# Design review: a nanobody against polyketide cyclase

The starting design is a nanobody that sits on its target, a polyketide cyclase, mainly through CDR3, with support from the other two loops and the framework.

Target sequence: MPVMQSRIIHLSVEKPWAEVYDFAANPGNMPRWAAGLAGGLEADGEDWIAKGGPLGEVRVNFAPHNEFGVIDHVVTLPDGLKVYNALRVTPNGSGTEVSFTLLRLEGMTDEDFEQDASAITADLEMLKSLLEAD

Starting nanobody: EVQLVESGGRLVRTGGSLRLSCAASGRLSIHTITGWFRQAPGKEREVVAAIARKGDKTWHADFVKGRFTISRDNAKNTVYLQMNSLKPEDTAVYYCAAVEYLPRSLAYTDYWGQGTQVTVSS

In silico complex, binder last:
Amino acid sequence: MPVMQSRIIHLSVEKPWAEVYDFAANPGNMPRWAAGLAGGLEADGEDWIAKGGPLGEVRVNFAPHNEFGVIDHVVTLPDGLKVYNALRVTPNGSGTEVSFTLLRLEGMTDEDFEQDASAITADLEMLKSLLEAD
Amino acid sequence: EVQLVESGGRLVRTGGSLRLSCAASGRLSIHTITGWFRQAPGKEREVVAAIARKGDKTWHADFVKGRFTISRDNAKNTVYLQMNSLKPEDTAVYYCAAVEYLPRSLAYTDYWGQGTQVTVSS
């Protein structure tokens, strides 16, 4: 497998690291900010299951609780494809830097990649908005 | 833009068989799930069966178990629903739907056909 094209999508949240980690790392909160999971996320053993639209399920396995801001997760799409998503939070002064490493999967067109990037950006902006409103 | 066109709905007798087709125009990604819904008059739309564009993964609703089979022909960009042992309660408009995923954000787009009427007489 060759090295894939990548893009780091990131933003700053004006809230303390512990608060951002506690909110973003809680799978129960993810439907509130990740639009692709807006239909809900229900625990199933060590995994979480979402309705991925009208015809399929998405399965998500999250990194365990940690002190390093790792919110990485493995997603199983309805067709059985597994993808690794690297979502990280790190201290930034009195606030937090949130980053997502977007890797271009085989078979994605430029348009698909840009649409995925735009959707991730919107999700992180929603996360910021929710955290900063409180 | 993807368009879905259903065909094959008609009047059949109880115990009969029928095959529905759903042809897609335009590009569908390999991470697409295509399936069938039905809606009887006064009832809510319900999923009947679904199939992944890639691999062999299929789903069938319990109420059609053993009677209906979903399949695909990727060369023709078409999904089929084989309906056997039809009952009057299978009478409904059958809709084709396809769902494309963006694999990282999990954002998705769904496409719907206009429906094809299936009527099962006594």

Numbering is sequential along each chain. In the nanobody's CDR3, R104 and S105 hydrogen-bond to target D116, which lies in a helix. Nanobody F37 and V99 rest against target loop residues P54 and L55, while nanobody R27 forms a salt bridge with target D112.

All structures and effects described here are computed, with none measured experimentally. Each step changes the reference, meaning the best design so far.

## Step 1: L102V and Y108Q

In CDR3, L102 lies against target Q115 and D116, and Y108 covers target G52 and G53. Changing both is predicted to be damaging, so the start remains the reference. V102 only grazes target D116, and Q108 trades packing for a hydrogen bond to the target G53 backbone. Nanobody Y101 also loses target G52. Reduced packing is a plausible cause, though neither change is isolated.

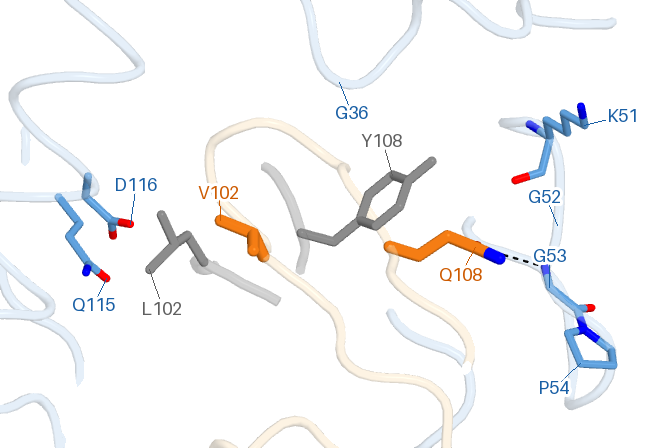
L102V and Y108Q near target G52, G53, Q115 and D116, with old side chains gray, new ones orange and target residues blue. The close-ups each come from a single predicted structure, whose polar contacts are dashed; some don't hold up in repeat predictions, and the text doesn't count them.

## Step 2: R104K

R104 of CDR3 lies against target F100 and L102, with hydrogen bonds to target Y84, N85, L103 and D116. Lysine is predicted to be tolerated, without displacing the reference. It keeps all those bonding partners except target L103, probably because it is similarly long and positive.

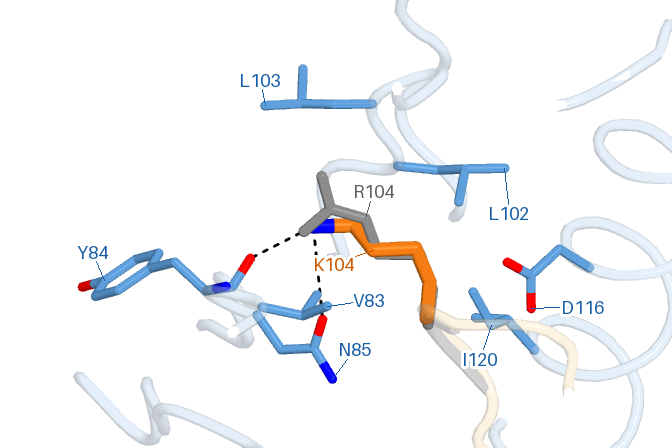
R104K among target V83, Y84, N85 and D116.

## Step 3: I33N

CDR1 residue I33 contacts target L55, P78 and D79. The prediction for asparagine is neutral, and isoleucine stays. All three contacts become faint, suggesting that close packing here contributes little.

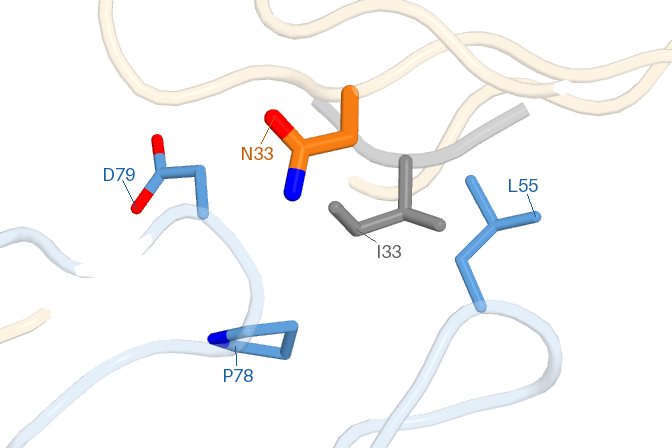
I33N beside target L55, P78 and D79.

## Step 4: I33A and P103K

The same isoleucine changes together with CDR3's P103, which rests on target L105 and M108. This pair is predicted to be damaging and is dropped. A33 makes little contact, while K103 reaches target V83, Y84, L102 and D116. Neighbouring R104 loses a hydrogen bond to target N85 and some packing, so the two positive side chains may compete for one site, although the alanine could contribute.

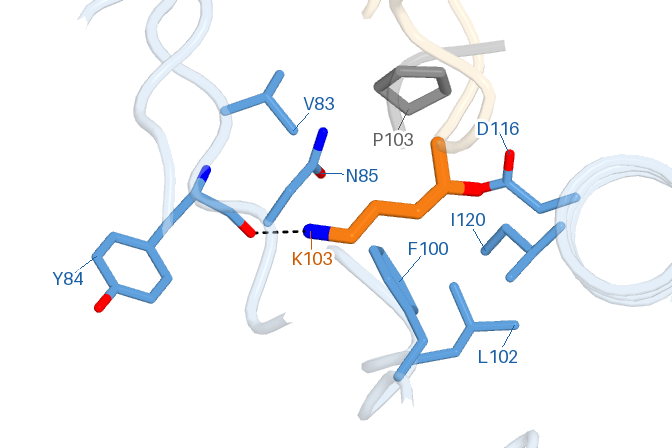
P103K near target V83, Y84, L102 and D116.

## Step 5: K57D

In CDR2, K57 hydrogen-bonds to the backbone of target P78. Reversing its charge is predicted to be tolerated, leaving the reference unchanged. D57 merely brushes target D79, so the original bond appears dispensable.

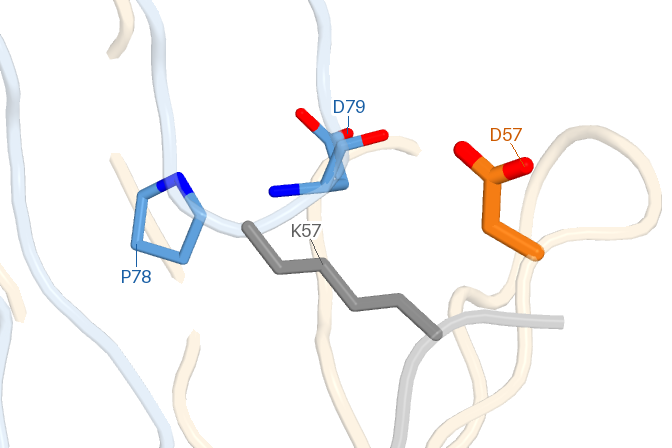
K57D beside target P78 and D79.

## Step 6: R104N

Asparagine replaces the arginine that bonds to the backbones of target Y84 and L103. The change is predicted to be advantageous and enters the reference. N104 keeps its main-chain bonds to target N85 and D116, still bonds to target L103, and adds a hydrogen bond to target D116. Elsewhere, nanobody H31 and K54 engage target E106. A short, neutral amide may fit this site's polar groups better than arginine or lysine does.

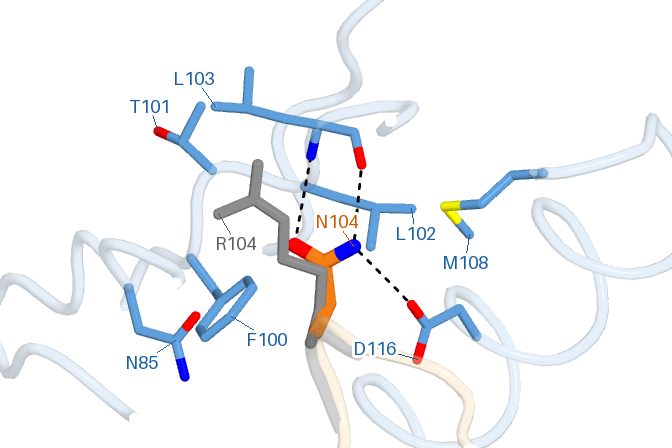
R104N among target N85, F100, L102, L103 and D116.

## Step 7: Y101V and L102Y

Within CDR3, Y101 touches target P78 and bonds to the target G52 backbone, while L102 now meets target D112, Q115 and D116. No clear difference is predicted, and the pair is set aside. Both new residues keep their packing partners. The bond to target G52 disappears, perhaps offset by a new one from the nanobody's P103 backbone to target N85.

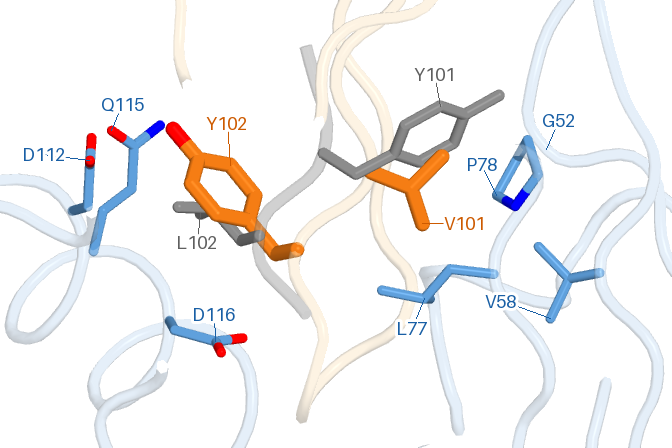
Y101V and L102Y near target G52, P78, D112, Q115 and D116.

## Step 8: Y108S

Serine removes the CDR3 ring that covers target G52 and G53. It is predicted to be tolerated but is not carried forward. S108 has no lasting target contact, so the ring seems optional. This casts suspicion on L102V in step 1, without proving it responsible.

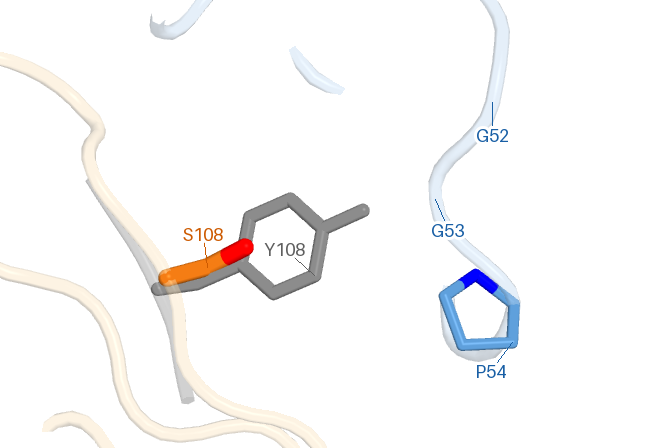
Y108S beside target G52, G53 and P54.

## Step 9: Y108F

Here the tyrosine over target G52 and G53 loses only its hydroxyl. The predicted effect is neutral, and the reference holds. F108 covers the same glycines, which suggests that the hydroxyl adds little.

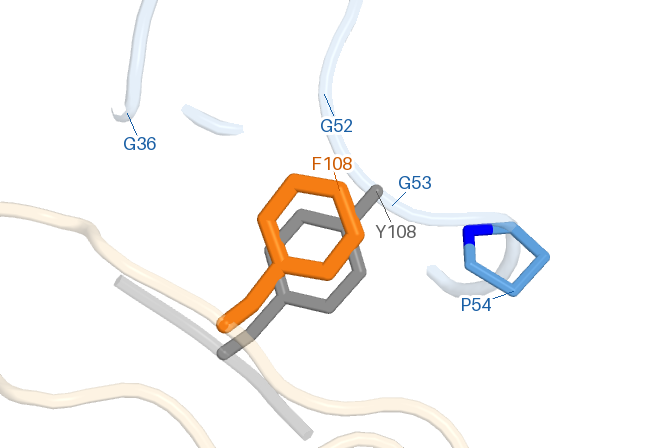
Y108F near target G36, G52, G53 and P54.

## Step 10: H31F and G55N

H31 in CDR1 touches target L81 and bonds to the target E106 backbone, whereas G55 in CDR2 has no stable contact. Together the changes are predicted to be advantageous, and both are kept. F31 lies against target L81 and M108, and N55 hydrogen-bonds to the target D79 backbone. These gains apparently outweigh the loss of polar contacts made by nanobody H31, K54 and K57, but the credit cannot be divided.

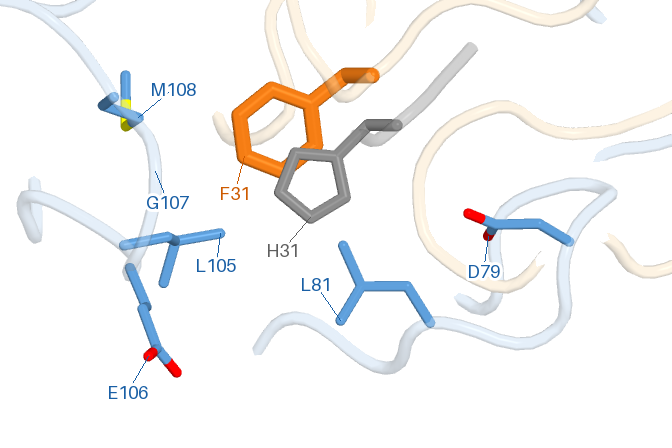
H31F near target L81, E106 and M108.

## Step 11: K54S

CDR2's K54 now leans on target L81. Serine is predicted to be tolerated, with no gain to carry forward. It hydrogen-bonds to target D79, plausibly exchanging one modest contact for another.

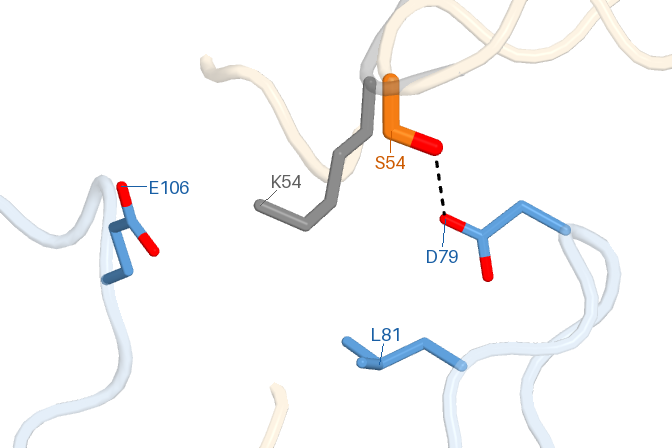
K54S near target D79, L81 and E106.

## Step 12: L106R

L106 in CDR3 sits against target L37 and V75. With arginine, the design is predicted to be level with the reference, which stays. R106 retains both contacts, adds target G36 and hydrogen-bonds to target H73. Its aliphatic stem probably stands in for leucine.

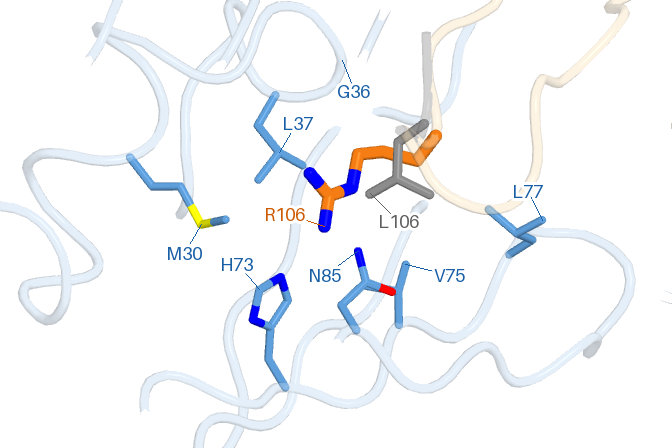
L106R among target G36, L37, H73 and V75.

## Step 13: V99F

V99, early in CDR3, contacts target P54 and L55. Phenylalanine is predicted to be damaging, so valine remains. F99 keeps only target P54, and framework residue F37 loses both target P54 and L55. The larger ring likely disrupts a close fit, and new contacts by nanobody Y101 do not appear to compensate.

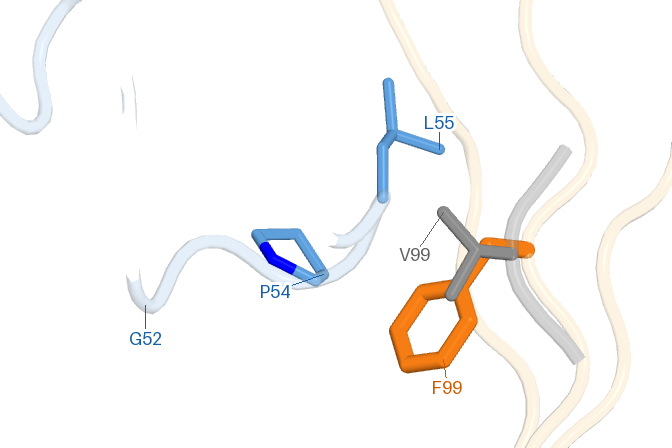
V99F beside target G52, P54 and L55.

## Step 14: P103V and L106Y

In CDR3, P103 touches target L105 and M108, and L106 touches target L37 and V75. The combination is predicted to be tolerated and is not adopted. V103 meets target L77, V83 and L105, while Y106 spreads onto target M30, A34 and G36 and bonds to target H73. Losses elsewhere, including the bond from nanobody N55 to target D79, may cancel the broader packing.

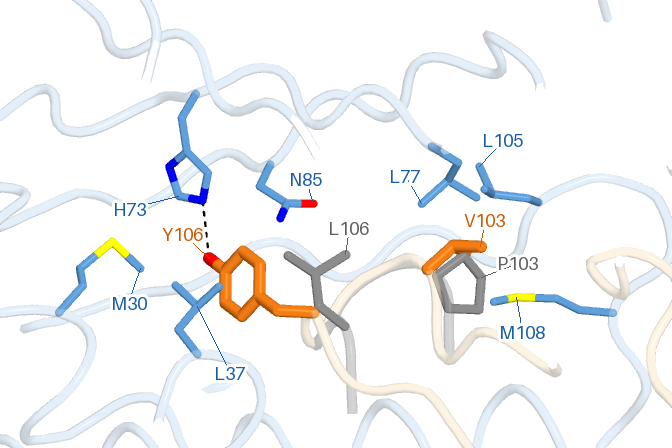
P103V and L106Y near target M30, L37, H73, L77 and L105.

## Step 15: D110A

D110 of CDR3 rests on target P54. Shortening it to alanine is predicted to make little difference, and aspartate stays. A110 has no persistent contact, suggesting that this position is peripheral.

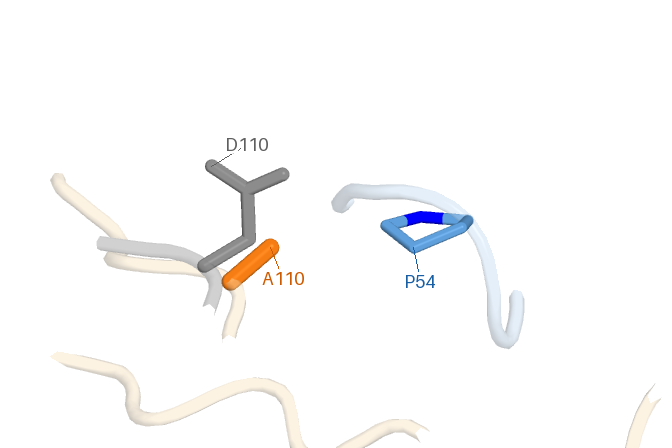
D110A beside target P54.

## Step 16: L106A

Alanine trims the CDR3 leucine that lies against target L37 and V75. This is predicted to be advantageous and gives a new reference. A106 only skims target G36, V75 and L77, but nanobody Y101 gains target L77 and nanobody I33 regains target D79. A small residue may let the loops settle differently. Simple crowding is an incomplete explanation, since arginine and tyrosine are both accommodated.

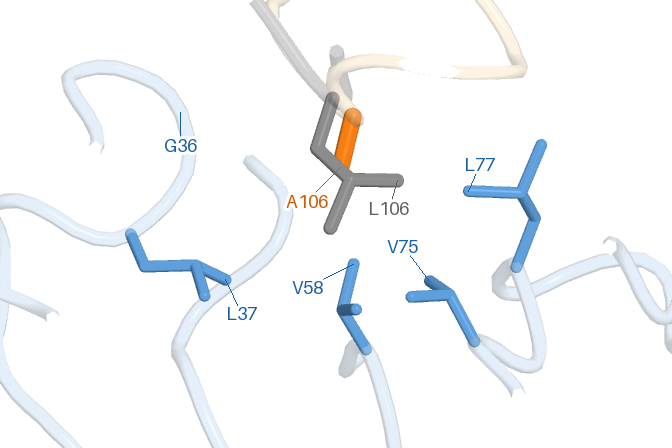
L106A near target G36, L37, V75 and L77.

## Step 17: F31N and N55Q

F31 in CDR1 contacts target L81 and M108, and N55 in CDR2 bonds to the target D79 backbone. Replacing both is predicted to be tolerated, and the reference stands. N31 makes only light contact, while Q55 lies against target D79 and G80. Compensation may come from the restored salt bridge between nanobody K54 and target E106 and the bond from nanobody K57 to target P78.

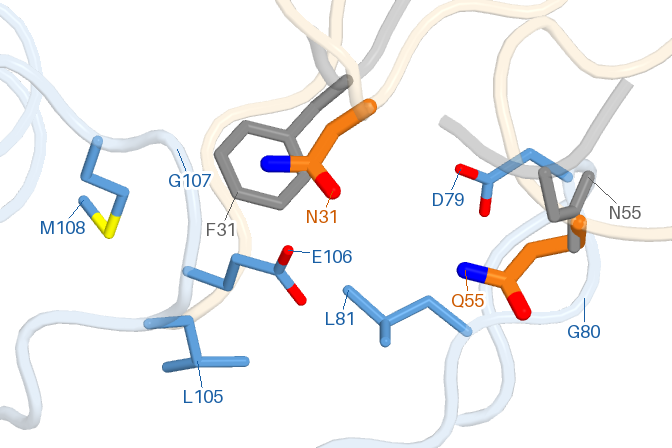
F31N and N55Q near target D79, G80, L81, E106 and M108.

## The combined design: H31F, G55N, R104N and L106A

The best design is the reference from step 16. It is predicted to be strongly advantageous over the start, and its interface is modelled with confidence.

Final nanobody: EVQLVESGGRLVRTGGSLRLSCAASGRLSIFTITGWFRQAPGKEREVVAAIARKNDKTWHADFVKGRFTISRDNAKNTVYLQMNSLKPEDTAVYYCAAVEYLPNSAAYTDYWGQGTQVTVSS

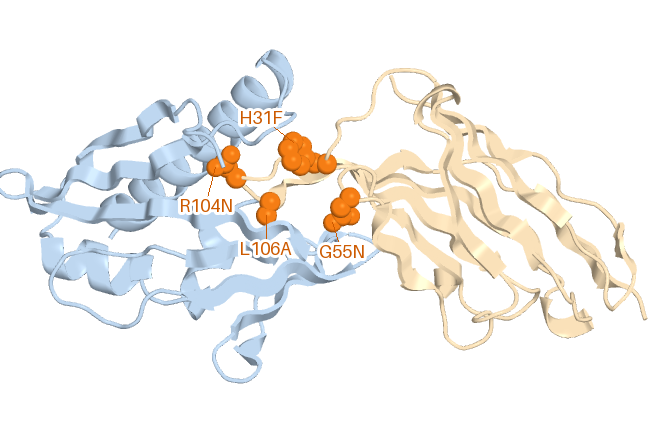
The final complex, with the target pale blue, the nanobody pale orange and side chains that differ from the start as orange spheres.

## What this target wants from a binder

The predictions favor a CDR3 anchored to target N85 and D116 through nanobody positions 104 and 105. Asparagine is preferred to a long, positive residue at 104, while serine at 105 is never varied. Valine at 99, beside framework F37, suits target P54 and L55. Leucine at 102 and proline at 103 supply flanking contacts, with tyrosine and valine, respectively, tolerated in paired changes. Alanine is the best residue tried at 106, despite making less contact.

Around target D79, L81 and M108, the predictions favor nanobody F31 with N55, although a polar pair does about as well. Nanobody positions 33, 54, 57, 108 and 110 each accept a very different side chain. Avoid a bulky ring at 99, and avoid the combinations L102V with Y108Q and I33A with P103K.